The target is the GSKIP domain-containing protein, possibly just one domain of it.

Target sequence: MAIVPPPIPTFAEDTNQLSQEYGSFLHRVTVDDSDANRLYIKTKENVTLTVEFSSKGWKVCKVEPDDAPLQVKALENEIYEMPEGFLMAASDEFKRLWHESLVMKLSNLTRFGSDDGEEENKALHTCI

Starting nanobody (numbered sequentially, not by an antibody scheme): EVQLVESGGGLVQPGGSLRLSCAASDYLSNFLIIGWYRQAPGKGREFVAAIFLDGFTEYADSVKGRFTISRDNSKNTVYLQMNSLRAEDTAVYYCAAIRRADQDAVYWGQGTQVTVSS

The predicted pose of the binder on its target:
Amino acid sequence: MAIVPPPIPTFAEDTNQLSQEYGSFLHRVTVDDSDANRLYIKTKENVTLTVEFSSKGWKVCKVEPDDAPLQVKALENEIYEMPEGFLMAASDEFKRLWHESLVMKLSNLTRFGSDDGEEENKALHTCI
Amino acid sequence: EVQLVESGGGLVQPGGSLRLSCAASDYLSNFLIIGWYRQAPGKGREFVAAIFLDGFTEYADSVKGRFTISRDNSKNTVYLQMNSLRAEDTAVYYCAAIRRADQDAVYWGQGTQVTVSS
Repeated sequence: MAIVPPPIPTFAEDTNQLSQEYGSFLHRVTVDDSDANRLYIKTKENVTLTVEFSSKGWKVCKVEPDDAPLQVKALENEIYEMPEGFLMAASDEFKRLWHESLVMKLSNLTRFGSDDGEEENKALHTCI
Repeated sequence: EVQLVESGGGLVQPGGSLRLSCAASDYLSNFLIIGWYRQAPGKGREFVAAIFLDGFTEYADSVKGRFTISRDNSKNTVYLQMNSLRAEDTAVYYCAAIRRADQDAVYWGQGTQVTVSS
């Protein structure tokens, strides 16, 4: 195995991005006090994932509690290129909310000339 | 700069079929969602179908059972198979996508015309 240099620093941006983009689909995201590359992610199902980000990707180091569903416990020691992979596998509520948010974002950013806009235009046609 | 290029539109009779293609200039794995929208003359754009990074698919109620979205990662292409076409499916169809790296922007294709007429 090649000696892997310690990856330093891009992970603050990666961990911040996870919290900013996905925090509302989760109960809690916490960065370890002494290791900025380690996170504790509590799903809305109250499962806690301990994950580490490195040049090899996201590793699921631990799933708690020990009696979490078998399919979620099976994530332990798996490595994912993208955090959505383990989040979707660990949390049905994350998957549902994330899918909904993407369709909404795509639809909301593309809405021009909506027929419902006629009702709003009628309400807004007072003076400017 | 990411480009999406639609193709496969045309004139077809009611009950006919068409397959649209959306070729991306980047790997499909770099997109969180790729979808199809359509715009009929004088109407706003409406959602048709989407495929997510994890392979999950979503459809508008008006097309469920008639349209199928799919992808070929090796060709960086997303497809919309349209069967049992109706006059109300007449529209310009657009491919749209959100990249993981730039989630505040939507990338659009130029559109392809689908005309369903007897």

All structures here are computed, and every change in binding is a model's prediction about the interface rather than a measurement.

## Variant 1: F52->L and V106->M

With F52->L in CDR2 and V106->M in CDR3, the binder is predicted to be looser than its parent, the starting design. F52 lies against the target's helical residues H99, L102 and V103, and leucine keeps H99 and L102 but no longer reaches V103. Methionine at 106 holds on to target L109 while letting go of target L106.

The pose shifts as well. Binder Y37 picks up target T110 and binder E58 picks up V103, but Y37 loses its hydrogen bonds to target S107, and binder I33 comes off V103. Poorer packing along this helix is a plausible cause, though we cannot divide the blame between the mutations. Neither is kept.

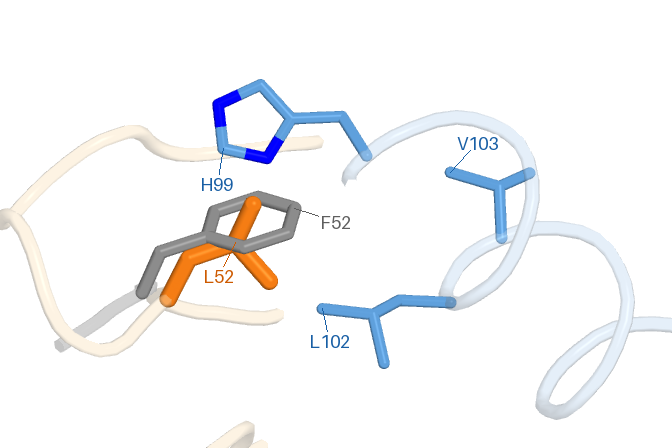
F52->L beside target H99, L102 and V103, with the old side chain in gray, the new one in orange and the target's residues in blue. Each close-up shows one of several predicted models, with close polar atoms joined by dashes; the text follows the consensus of the predictions, so the two can differ.

## Variant 2: L53->D

Next comes L53->D in CDR2, which is expected to leave binding about where it was. Neither leucine nor aspartate makes a lasting contact with the target, which may be why such a drastic change in chemistry matters so little. The binder does move, separating its D54 from target M88, its R100 from M82 and its Q103 from E21, apparently at little cost. The parent stays.

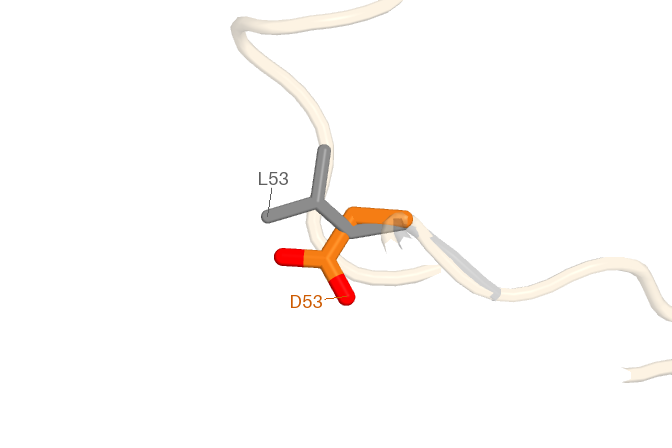
L53->D, with the old binder laid onto the new pose and no target residue close enough to draw.

## Variant 3: G35->D

By the model's account, G35->D in CDR1 probably impairs recognition of the target. The glycine only grazes target L106, whereas aspartate presses against it. That puts a carboxylate beside a hydrophobic side chain, where it has little to compensate for any water it sheds. The pose shifts, and binder Y37 loses its packing and hydrogen bonds with target S107. I read this as a spot with little tolerance for added bulk or charge. G35 is retained.

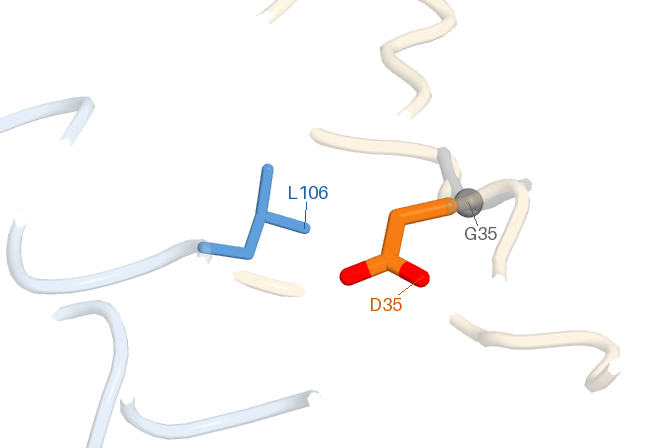
G35->D next to target L106, with the old binder laid onto the new pose.

## Variant 4: Q103->M

With Q103->M in CDR3, predicted binding is on par with the parent. Methionine rests against target E21 just as glutamine does, and the backbone hydrogen bond to target K105 survives. The glutamine's amide therefore seems dispensable, and a hydrophobic side chain of similar length adds nothing. The mutation is not carried forward.

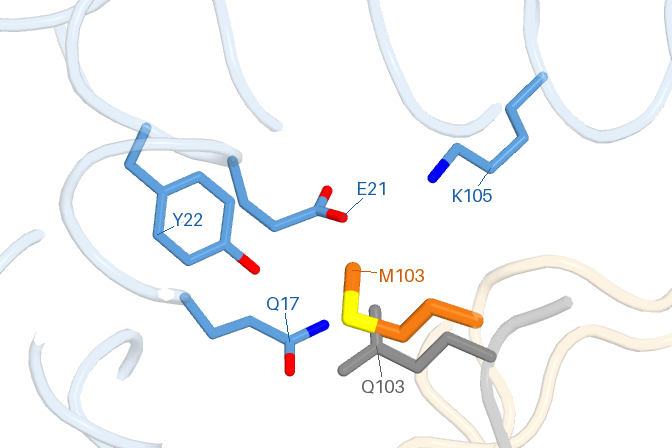
Q103->M among target Q17, E21, Y22 and K105.

## Variant 5: Q103->P

Now take Q103->P, which makes no real difference to predicted binding. The pose adjusts and the contact with target E21 disappears, but the backbone hydrogen bond to target K105 remains. Proline has no amide hydrogen to donate, so that bond presumably uses its carbonyl oxygen. Packing on E21 appears to be worth little, and the parent is unchanged.

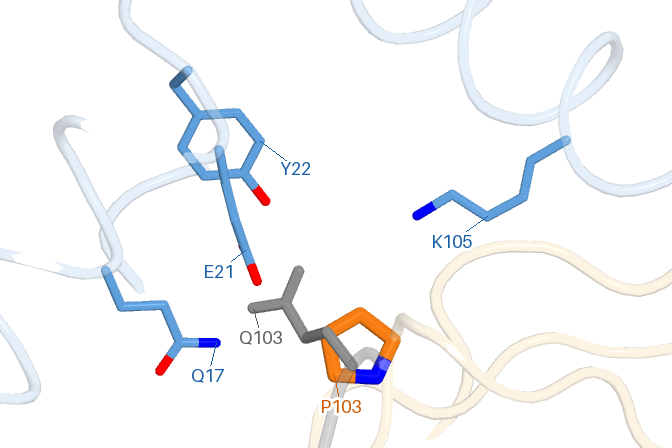
Q103->P with target Q17, E21, Y22 and K105.

## Variant 6: L53->R and Q103->M

According to the model, L53->R together with Q103->M probably leaves recognition intact. Arginine at 53 finds no stable partner on the target. In the shifted pose, M103 gives up target E21 and the hydrogen bond to K105, and settles against target W98 instead. The salt bridge from binder R100 to target E84 also breaks.

Either these polar contacts contribute little or the new packing on W98 makes up for them. Neither mutation is adopted.

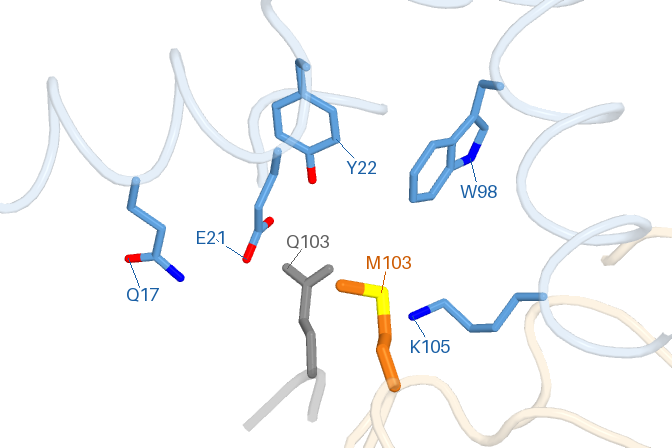
Q103->M with target Q17, E21, Y22, W98 and K105.

## Variant 7: F56->V and R100->G

Combining F56->V in CDR2 with R100->G in CDR3 gives a binder that is likely looser than the parent in the prediction. Valine still packs on target H99, as the phenylalanine does. Glycine at 100, however, cannot form the salt bridge to target E84 and only brushes M82. As the pose moves, binder L32 gains E84 and binder F52 gains target W98, while binder Q103 leaves E21.

The arginine is the more obvious suspect, although its mutation is not isolated here. Since variant 6 loses the salt bridge without penalty, any cost may lie in the packing on M82 or in a more flexible CDR3. We keep the parent.

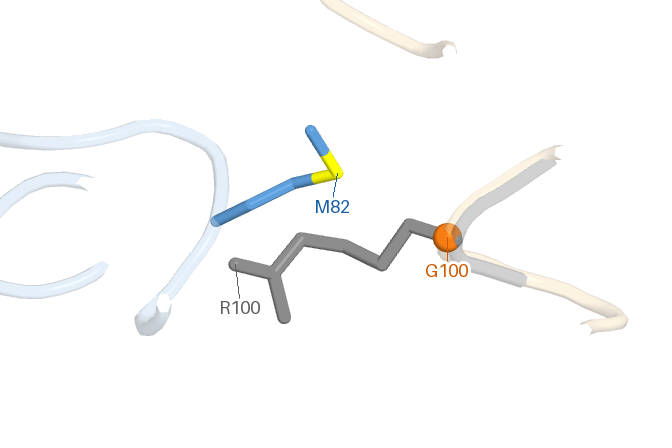
R100->G near target M82, with the old binder laid onto the new pose.

## Variant 8: A96->V

Consider A96->V at the base of CDR3, which leaves predicted binding essentially unchanged. Valine turns a glancing contact with target L106 into proper packing, a good chemical match. Meanwhile binder Y37 loses its packing on target S107 and its hydrogen bond to that side chain, though it keeps the bond to the backbone. The gain and loss may simply cancel, and alanine stays.

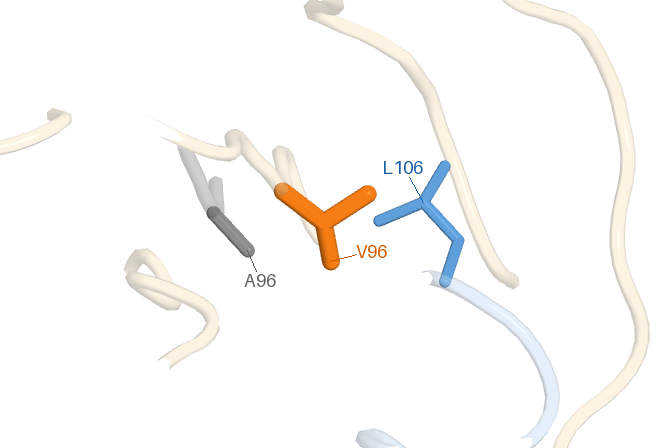
A96->V beside target L106.

## Variant 9: F56->G

In the model, F56->G probably enhances recognition of the target. The phenylalanine packs on target H99, which glycine hardly reaches, and binder Q103 also loses target E21. The contacts do not explain the gain. Glycine can adopt backbone angles that are unfavorable for other residues, so it may let the CDR2 turn sit more comfortably, but that is conjecture. This variant becomes the parent.

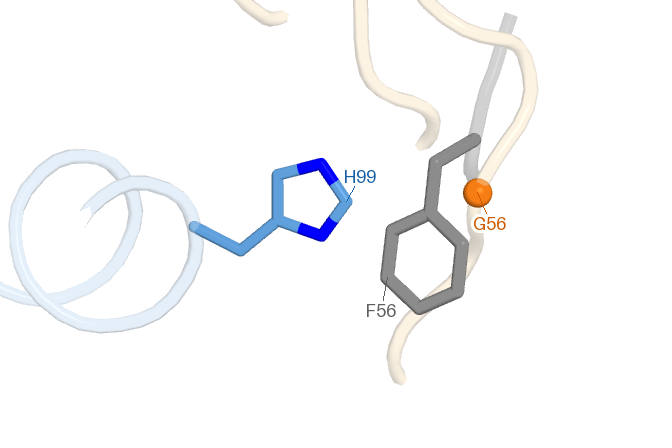
F56->G beside target H99.

## Variant 10: E58->D

With E58->D in CDR2, the binder is predicted to hold about as well as the new parent. Glutamate has no persistent contact with the target, and after a shift in pose the shorter aspartate just skims target V103. Keeping the charge at such a peripheral position seems to change little, and the mutation is dropped.

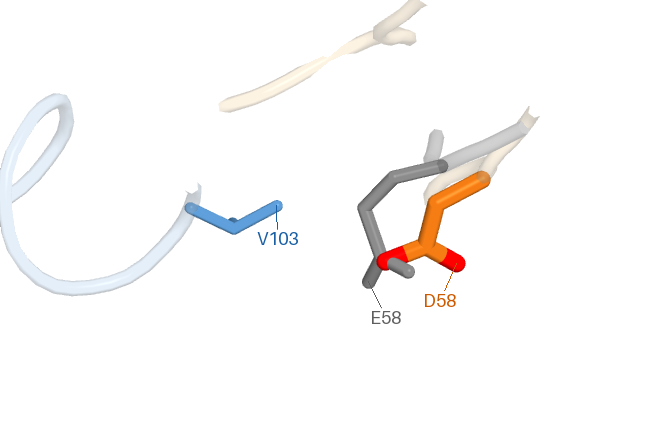
E58->D near target V103.

## Variant 11: F52->N

Turning to F52->N, we find that it badly hurts predicted binding. Asparagine stays against target H99 and even hydrogen bonds to it, but the packing on target L102 and V103 is gone and the pose shifts. A small polar amide cannot cover those aliphatic side chains as a phenyl ring does, and the new bond is evidently a poor exchange. This also makes F52->L a credible contributor to the loss in variant 1. F52 stays.

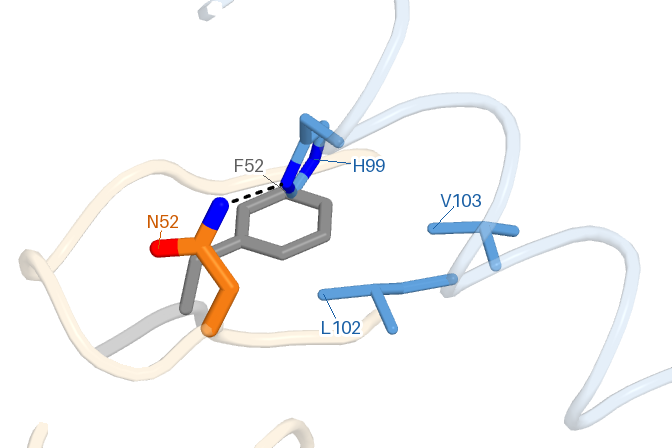
F52->N with target H99, L102 and V103.

## Variant 12: E58->I

The model suggests that E58->I leaves recognition much as it is. Isoleucine should suit target V103 better than an acid does, yet in the shifted pose it makes only a marginal contact, where glutamate has no steady one. With aspartate and isoleucine both neutral, position 58 looks too far out for its chemistry to count. The parent stands.

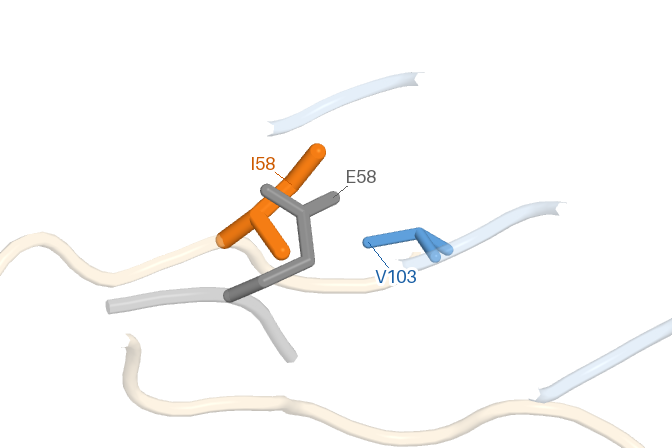
E58->I near target V103.

## Variant 13: L32->F and V106->G

With L32->F in CDR1 and V106->G in CDR3, the binder is predicted to be tighter than the parent. Phenylalanine keeps the leucine's contacts with target W98 and L102 and extends to target E84. Glycine at 106 gives up target L106 and nearly all contact with L109, but the pose shifts and binder I98 takes over packing on L109. The salt bridge between binder R100 and E84 is lost.

The broader ring may cover the hydrophobic surface around W98 better, and removing the valine may let CDR3 settle. We cannot tell which matters more, and both mutations pass into the new parent.

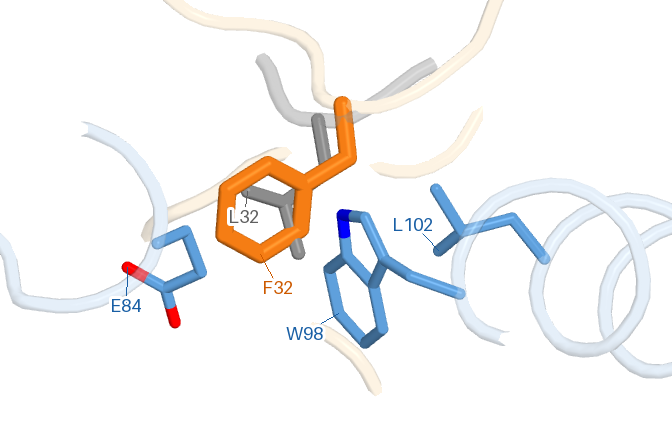
L32->F with target E84, W98 and L102.

## Variant 14: D54->W

Then there is D54->W in CDR2, which weakens predicted binding severely. Aspartate packs on target M88 and hydrogen bonds to target H99. Tryptophan keeps M88 and adds target W98, but forfeits the hydrogen bond. The binder repositions, so that its Q103 hydrogen bonds to target Y22 and W98, and its W108 replaces I98 against target L109.

Those new contacts do not rescue it. The likely reading is that position 54 needs a compact polar partner for H99, or that an indole is too bulky to fit without disturbing the rest. D54 is retained.

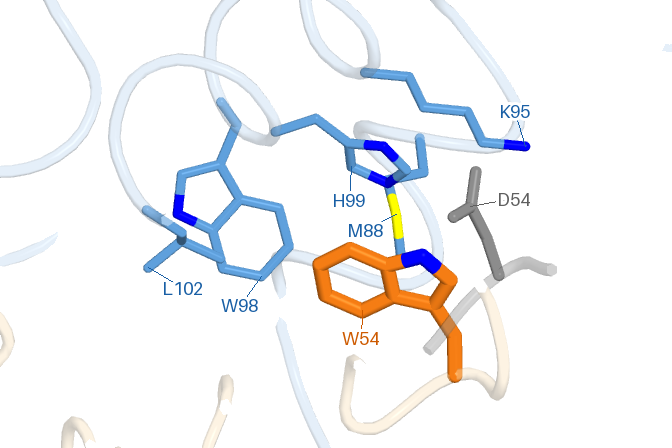
D54->W among target M88, K95, W98, H99 and L102.

## Variant 15: F52->W

As modelled, F52->W probably impairs recognition. Tryptophan preserves the packing on target H99, L102 and V103, reaches W98 and adds a hydrogen bond to the backbone of H99, so the contacts alone do not account for the loss. The pose shifts, and the larger ring may be nudging the binder out of its best fit. Taken with leucine and asparagine, this suggests a site sized for phenylalanine, which we keep.

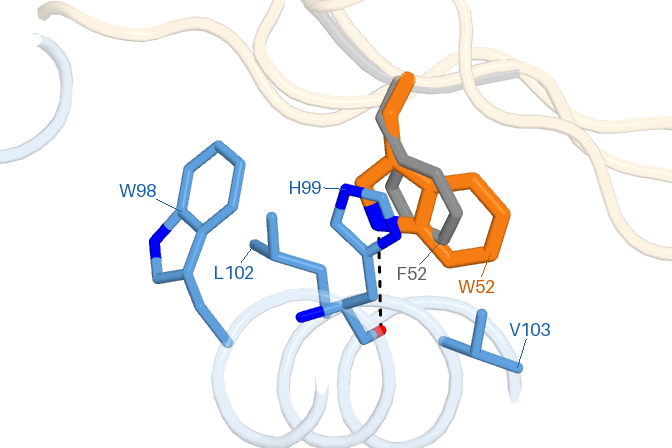
F52->W with target W98, H99, L102 and V103.

## Variant 16: L53->I

With L53->I, the binder is predicted to be tighter than the parent. Leucine has no lasting contact with the target, whereas isoleucine, in a shifted pose, packs on target M82 and W98. Branching at the beta carbon may steer the side chain toward this hydrophobic patch. Aspartate and arginine, tried in the starting design, never engage the patch, which fits their neutral outcomes. The mutation is kept.

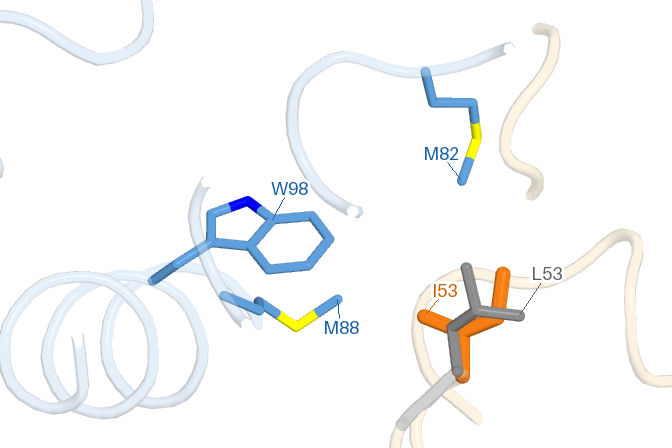
L53->I with target M82, M88 and W98.

## The resulting design

The best design overall is variant 16, carrying L32->F, L53->I, F56->G and V106->G. It is predicted to bind far better than the starting nanobody, and the model is confident about its interface.

Final sequence: EVQLVESGGGLVQPGGSLRLSCAASDYLSNFFIIGWYRQAPGKGREFVAAIFIDGGTEYADSVKGRFTISRDNSKNTVYLQMNSLRAEDTAVYYCAAIRRADQDAGYWGQGTQVTVSS

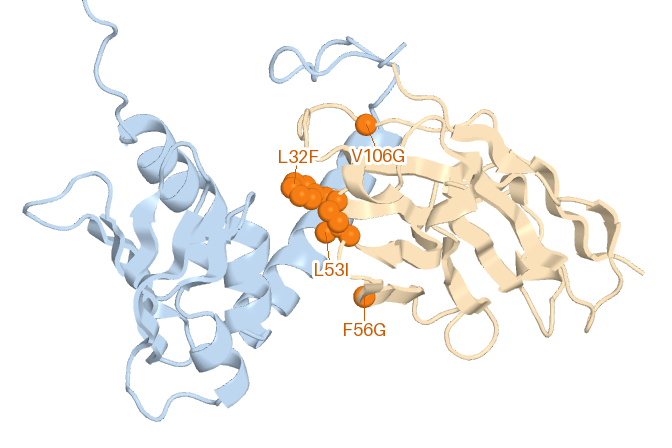
The whole final complex, with the target in pale blue, the binder in pale orange and the side chains that differ from the start as orange spheres.

## What this target wants

The predictions favor a well-fitted hydrophobic cover over the target helix running from W98 to L109. Binder F52 sits on H99, L102 and V103, and phenylalanine does better there than the smaller, polar or larger replacements tried. Binder F32 and I53 cover target M82 and W98, with binder R100 also on M82. Binder I33, A96 and I98 surround target L106, while framework F47 meets V103 and W108 meets G113 and S114.

The polar contacts that look worth preserving are binder D54 to target H99 and binder Y37 to target S107, especially its backbone. The salt bridge to target E84 and the packing on E21 appear expendable, and binder positions 58 and 103 tolerate quite different side chains. Glycine is favored at binder position 56 and, at least alongside F32, at 106.

The predictions argue against an acid at binder position 35 beside target L106, tryptophan at 52 or 54, and removing the R100 side chain, though that last is tested only together with F56->V. Above all, they disfavor trading the hydrophobic packing on L102 and V103 for a hydrogen bond.